The target, a phosphoribosyltransferase: MKIRNYSWNDFDAAVMASQRPEGKSLYGLPRGGLIFAVALSHKYNLPLIDYPDSHTILIDDIADKGKNIYKARQQFGLLTAVVLVKRHSCRASNILFIEEVKTEDWIVFPWENKEKAQEDYRQYISRK

The starting nanobody (VHH): QVQLVESGGGLVQAGDSLTLSCAASGRSISKYTMGWFRQHPGKEREFVASIKWSGGAAYYADSVKGRFTISRDDVKNMVYLQMNSLKPEDTAVYYCAADDSEGFVRYADDIDYWGQGTQVTVSS

In silico complex, binder last:
Amino acid sequence: MKIRNYSWNDFDAAVMASQRPEGKSLYGLPRGGLIFAVALSHKYNLPLIDYPDSHTILIDDIADKGKNIYKARQQFGLLTAVVLVKRHSCRASNILFIEEVKTEDWIVFPWENKEKAQEDYRQYISRK
Amino acid sequence: QVQLVESGGGLVQAGDSLTLSCAASGRSISKYTMGWFRQHPGKEREFVASIKWSGGAAYYADSVKGRFTISRDDVKNMVYLQMNSLKPEDTAVYYCAADDSEGFVRYADDIDYWGQGTQVTVSS
């Protein structure tokens, strides 16, 4: 298992390759989902909202186990999610993604603190 | 099983253009995300470009963006890499890749199928 860096250039390419979310508004899942949601909001002229409705698309950075998406769906209903990266092992339904990753490699996004990310990686591998 | 055979490699000068071809057989590529990777001497394979099976959307490594273009012809079962403004740094063995993911795939460890590779050498 490796650390894989997701660069700002990778993010720009992902936004460029995206399709318009099929909804009327976006809700970014804190914290990393907010950054992708802002980019999609600007690109497609879709409003960011504080409280999702049935026409809202959930936005996140990664769907690893889908915990943040499940939590949001418990509160707001069974909404479509759009993510930058989906882990192949993620079993949550109705997740659209720019990129799929089949390995269990640790992905570090460019907005993360590099030192904190290294610590989180070490804690993760110590539990295995 | 899909088999992939690359061609079109060779020796060129810096600034030249070159087109790589990848012929697929055994199965239609219409349900595969296709890509190109390259391997520099003594290094791991690195991502170059990927193209989804639908819509023709493409994703490029930073080092080749604006110079390389990936394309596909699902009727002919072919994938191409147009390489313009070649640099000595582009010298590598180039591999065609196929994966059944619906999204872009840019990690070598995730790829289902590989070609044998074609050598591209760019002299200064």

The site combined a helical face of the target (N9 to A17) with strand and loop residues from K2 to Y6 and F97 to D105. The binder's CDR2 met the helix, while CDR3 ran along the strand around target I98 and set acidic side chains against target K2, R4 and K102. Numbering is sequential along each chain and follows no antibody scheme, and all mutations were in the binder. Every structure and binding effect here came from computation, not from experiment.

## Candidate 1: position 101

The mutation was S to T at position 101 in CDR3, where serine hydrogen-bonded to target E100 and packed against it. It was expected to reduce affinity, so the starting sequence remained the working design. No reliable pose emerged to show what the added methyl group did.

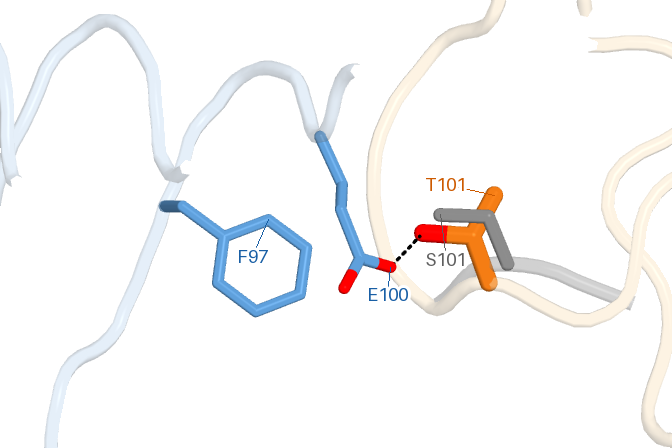
S to T at position 101, with the old side chain gray, the new one orange and target F97 and E100 blue. Only one of the repeated predictions is pictured each time, with dashes for its possible hydrogen bonds; some don't hold up in repeat predictions, and the text doesn't count them.

## Candidate 2: position 109

D to F at position 109 replaced a CDR3 aspartate that formed salt bridges with target K2 and R4 but also lay near the negative target D105. A large reduction in affinity was expected, and the mutation was dropped. The complex could not be modelled with confidence. Losing the salt bridges plausibly outweighed any relief from repulsion.

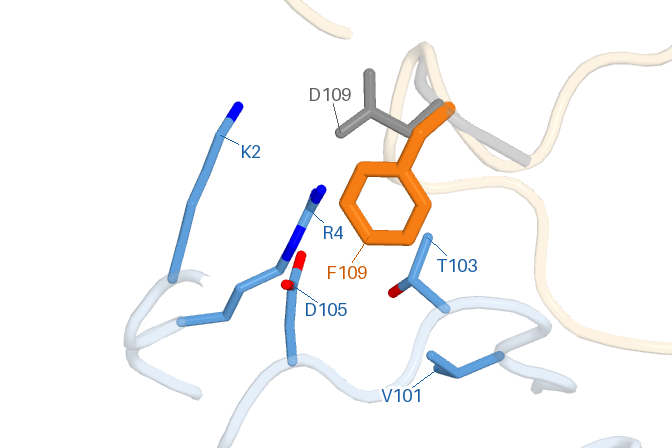
D to F at position 109, laid onto the earlier pose, with target K2, R4 and D105.

## Candidate 3: position 103

G to T at position 103 added a side chain where a CDR3 glycine only grazed target F97 and I98. This was expected to reduce affinity sharply, and glycine stayed. The binder's placement was uncertain, but the loop may have needed either the space or the backbone angles that glycine allows.

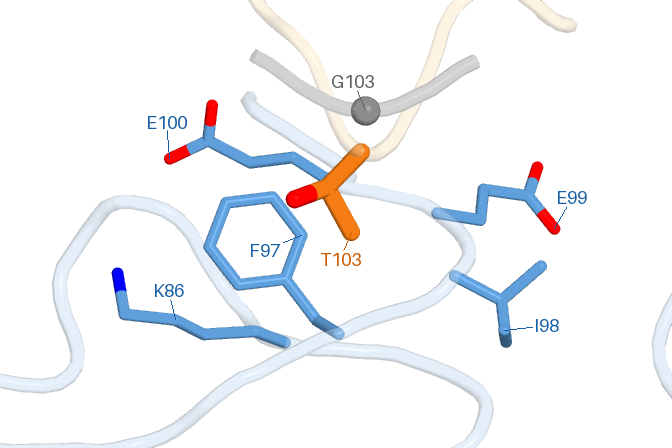
G to T at position 103, laid onto the earlier pose, with target F97 and I98.

## Candidate 4: position 112

D to E at position 112 lengthened a CDR3 acid that was salt-bridged to target K102. The mutation was expected to enhance affinity and entered the working design. The glutamate held no steady contact with the target, although binder Y59 gained packing against target A14 and I98. The local contacts did not explain the gain, which may have reflected better seating on the helix.

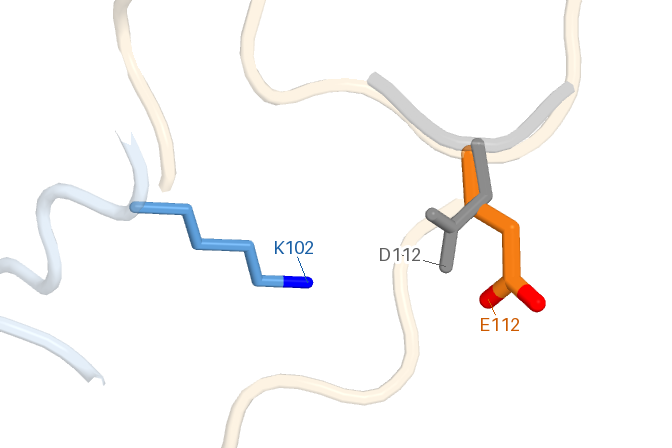
D to E at position 112, with target K102.

## Candidate 5: positions 101 and 109

S to H at position 101 came with D to E at position 109. The serine had hydrogen-bonded to target E100, and the aspartate had paired with target K2 and R4. Together the mutations were expected to reduce affinity greatly, and neither was kept. There was no trustworthy pose. The bulky ring, the longer acid or both could have been responsible.

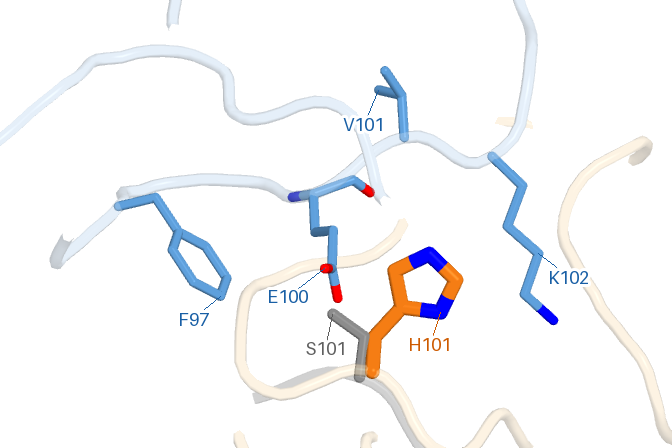
S to H at position 101, with target F97, E100, V101 and K102.

## Candidate 6: position 59

Y to W at position 59 enlarged a CDR2 aromatic that lay against target A13, A14 and I98 and hydrogen-bonded to the backbone of target D10. Enhanced affinity was expected, and tryptophan was carried forward. It kept the packing and exchanged the hydrogen bond for packing against D10. Binder E102 also reached target F97, while binder R106 stopped packing against D10. The broader indole probably covered this largely nonpolar patch more fully.

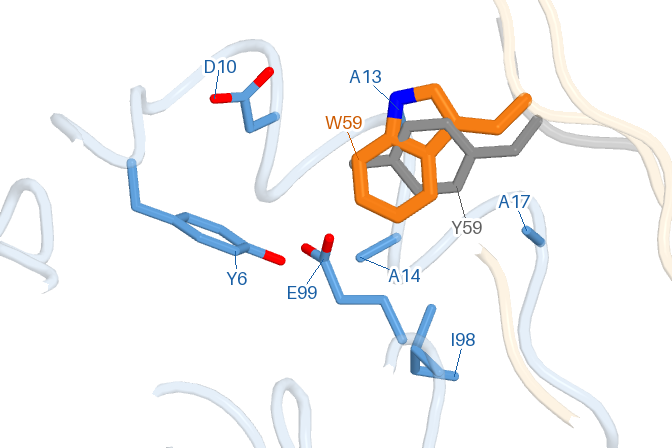
Y to W at position 59, with target D10, A13, A14 and I98.

## Candidate 7: position 104

F to R at position 104 altered a CDR3 residue that rested on target A17 and I98 and made backbone-to-backbone hydrogen bonds with target I98 and E100. The exchange was expected to reduce affinity severely and was discarded. No dependable pose was found. A charged guanidinium group was probably a poor match for the nonpolar surface under the ring.

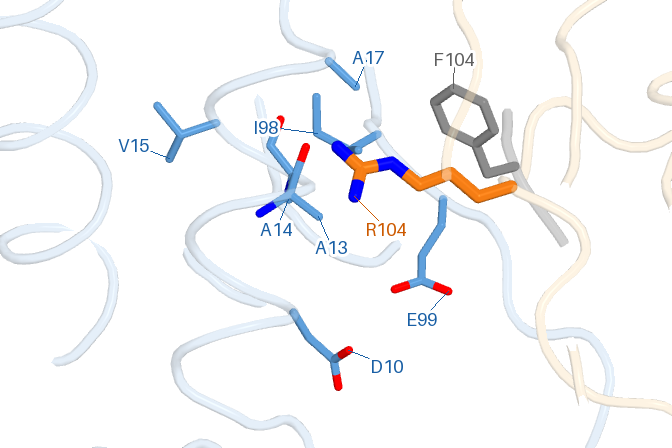
F to R at position 104, laid onto the earlier pose, with target A13, A14, A17 and I98.

## Candidate 8: position 99

D to E at position 99 extended another CDR3 acid paired with target K102. Affinity was expected to stay about the same, and the working design kept its aspartate. The glutamate preserved the salt bridge and added packing against K102, but binder D100 traded its own salt bridge to that lysine for a backbone hydrogen bond. The gain and loss may have cancelled.

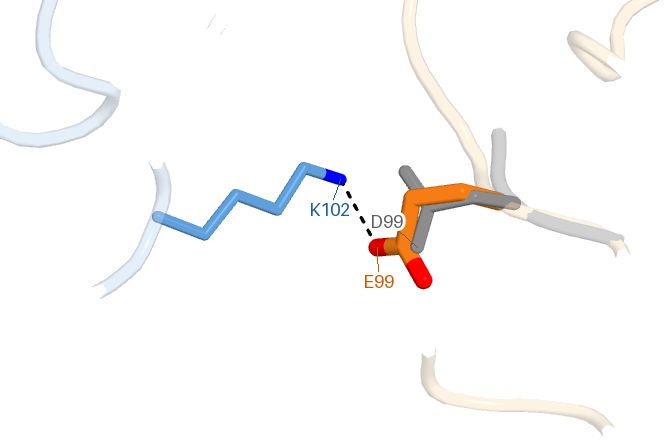
D to E at position 99, with target K102.

## Candidate 9: position 103

G to A at position 103 put a methyl group on the glycine that brushed target F97 and I98. A steep reduction in affinity was expected, so it was not adopted. Alanine packed against target F97 and E99, but the binder shifted on the target. That so small an addition moved the pose suggested that the loop had no room here, or depended on glycine's backbone freedom.

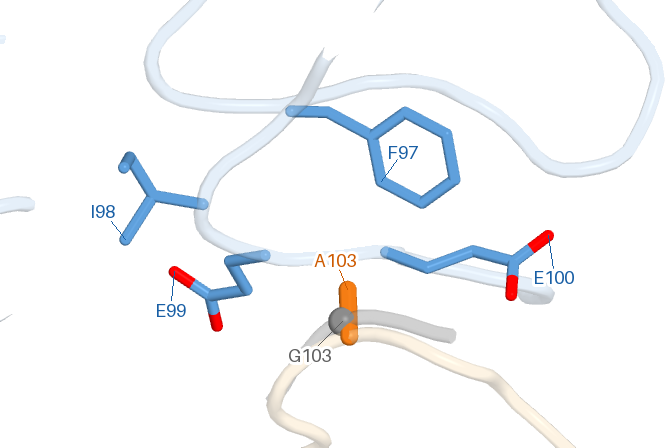
G to A at position 103, with target F97, I98, E99 and E100.

## Candidate 10: position 104

G replaced the ring lying on target A17 and I98 in this candidate, F to G at position 104. It was expected to reduce affinity greatly, and phenylalanine stayed. The pose was unresolved. Glycine can in principle make the same backbone hydrogen bonds, so the likely costs were lost nonpolar packing and a floppier loop.

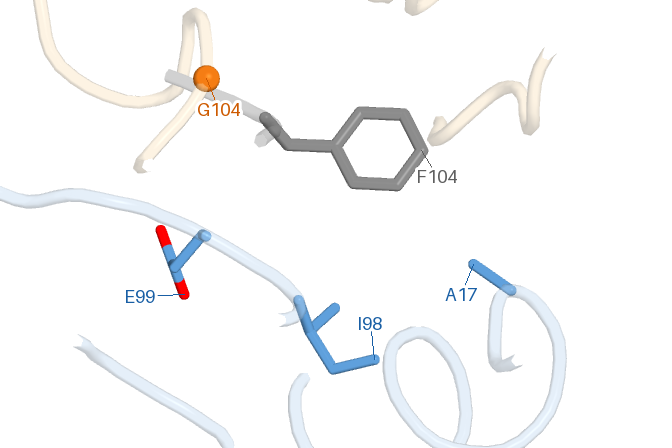
F to G at position 104, laid onto the earlier pose, with target A17, I98 and E99.

## Candidate 11: positions 99 and 101

D to S at position 99 was combined with S to T at position 101. The aspartate had formed a salt bridge with target K102, and the serine had packed against and hydrogen-bonded to target E100. The pair was expected to enhance affinity, and both joined the working design.

Binder S99 hydrogen-bonded to target K102, while binder T101 kept the E100 contacts and also leaned on K102. Elsewhere, binder R106 regained packing against target D10, and binder E112 packed against K102. The salt bridge to target R4 passed from binder D109 to D110, and binder Y107 lost its packing with target V101.

Threonine alone had fared worse in the starting design, so its effect may have depended on context. Removing one of the acids crowded around K102 could have helped the loop settle. However, binder W59 and E112 had also arrived in the meantime, and neither new mutation could be credited separately.

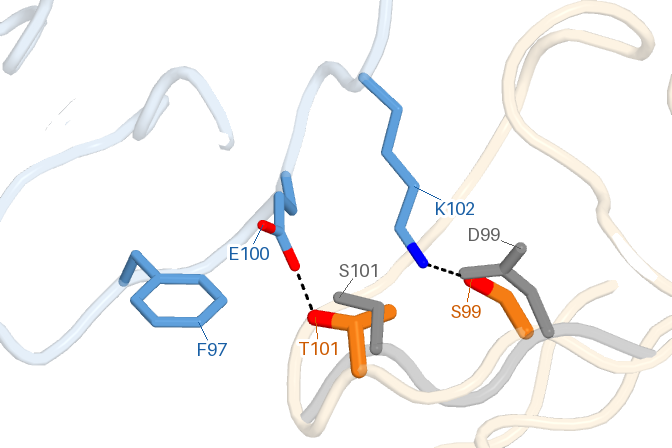
D to S at position 99 and S to T at position 101, with target F97, E100 and K102.

## Candidate 12: position 104

F to L at position 104 put a smaller hydrophobic group in place of the ring on target A17 and I98. Reduced affinity was expected, and the working design stood. Leucine retained the backbone hydrogen bonds but lost the side-chain packing, and binder D110 lost its hydrogen bond to the backbone of target T103. The penalty was milder than with arginine or glycine, suggesting that leucine had suitable chemistry but too little reach.

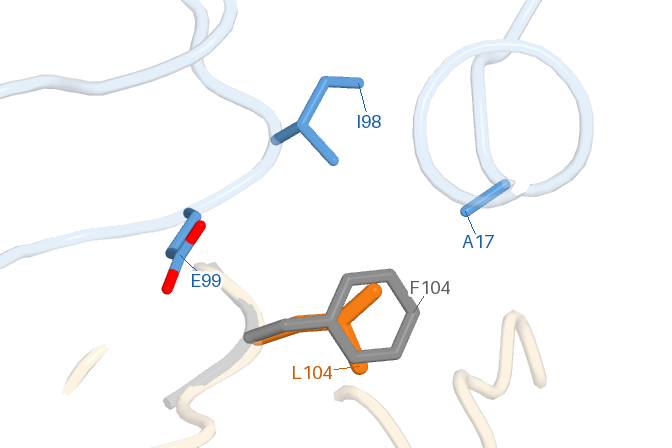
F to L at position 104, with target A17, I98 and E99.

## Candidate 13: position 110

D to I at position 110 replaced a CDR3 aspartate that paired with target R4, packed against target V101 and K102, and hydrogen-bonded to the target backbone at K102 and T103. This was expected to reduce affinity and was set aside. Isoleucine lay against target H88, E100 and K102 without any of those polar bonds. Packing was rearranged elsewhere, and binder S99 and D100 lost their polar links to K102. The new nonpolar contacts apparently could not make up for that network.

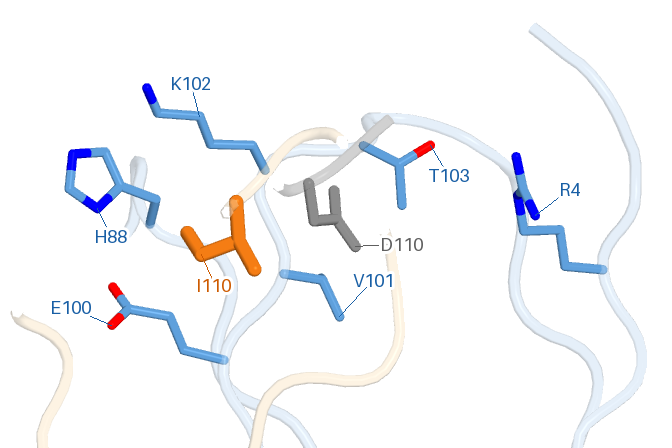
D to I at position 110, with target R4, H88, E100, K102 and T103.

## Candidate 14: position 110

D to F at position 110 placed an aromatic ring where the carboxylate had engaged target R4 and the backbone of target K102 and T103. The expected reduction in affinity was large, and aspartate was retained. No convincing pose resulted. Like isoleucine, phenylalanine could not supply the polar bonds, and its greater bulk may have added crowding.

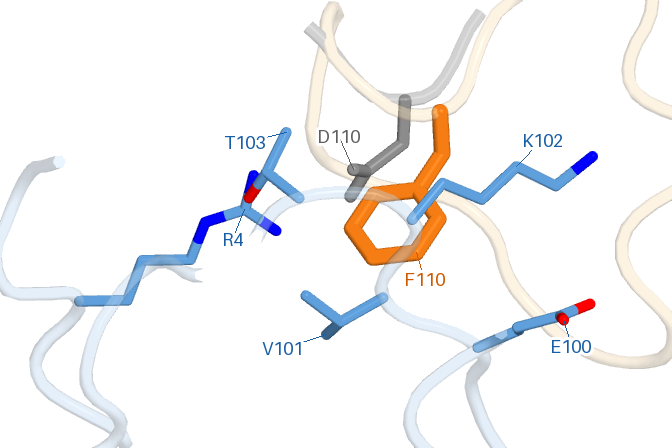
D to F at position 110, laid onto the earlier pose, with target R4, V101, K102 and T103.

## Candidate 15: position 109

D to Q at position 109 substituted a neutral amide for the acid, which by then paired with target K2 and still lay near target D105. It was expected to reduce affinity and was not kept. Glutamine made only glancing contact with target K2, R4 and T103. As with phenylalanine here, the lost attraction seemed to matter more than the nearby like charge.

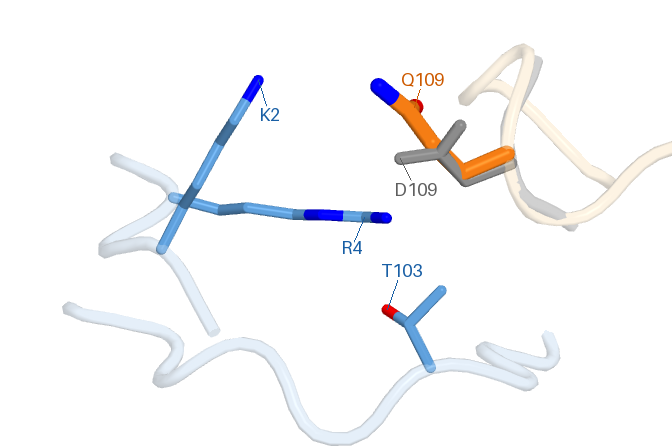
D to Q at position 109, with target K2, R4 and T103.

## Candidate 16: position 103

G to Y at position 103 introduced an aromatic side chain at the glycine skimming target F97 and I98. It was expected to reduce affinity markedly, leaving the working design unchanged. Tyrosine packed against F97 and binder W59 gained contacts, but binder T101 lost its hold on target E100, and binder D100 lost its salt bridge to target K102. Given the results with alanine and threonine, a side chain here probably disturbed the fit of the surrounding loop.

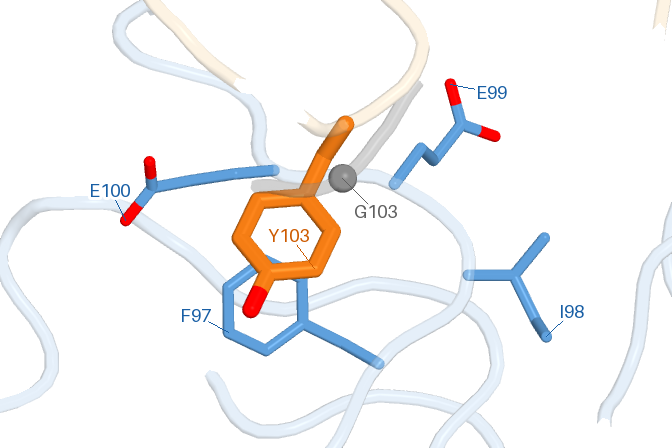
G to Y at position 103, with target F97, I98, E99 and E100.

## The resulting design

The best design overall was candidate 11: QVQLVESGGGLVQAGDSLTLSCAASGRSISKYTMGWFRQHPGKEREFVASIKWSGGAAWYADSVKGRFTISRDDVKNMVYLQMNSLKPEDTAVYYCAASDTEGFVRYADDIEYWGQGTQVTVSS

It carried Y to W at position 59, D to S at position 99, S to T at position 101 and D to E at position 112. Together these were expected to enhance affinity greatly over the start. The interface was modelled with confidence, and in it binder E112 formed a salt bridge with target K102.

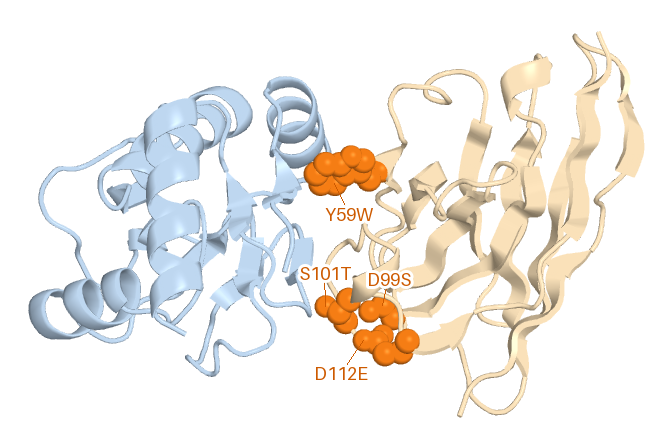
The final complex, with the target pale blue, the binder pale orange and side chains that differ from the start as orange spheres.

## What this target wanted from a binder

The predictions favored large aromatics on the target's nonpolar patch: binder W59 over A13, A14 and I98, and binder F104 over A17 and I98, with its backbone bonded to the target strand. Next to it, they favored glycine at binder position 103.

Around that core, they favored complementary charges. Binder D109 paired with target K2, binder D110 with target R4 and the nearby backbone, and binder D100 and E112 with target K102. Binder R106, which was never varied, bridged target D10 and E99. Small hydroxyl side chains were favored as a pair at binder positions 99 and 101, facing target K102 and E100.

The predictions argued against adding a side chain at binder position 103, replacing the ring at 104, or removing the charge at 109 or 110. Extra packing was a poor guide on its own, since several candidates gained contacts while their predicted affinity fell.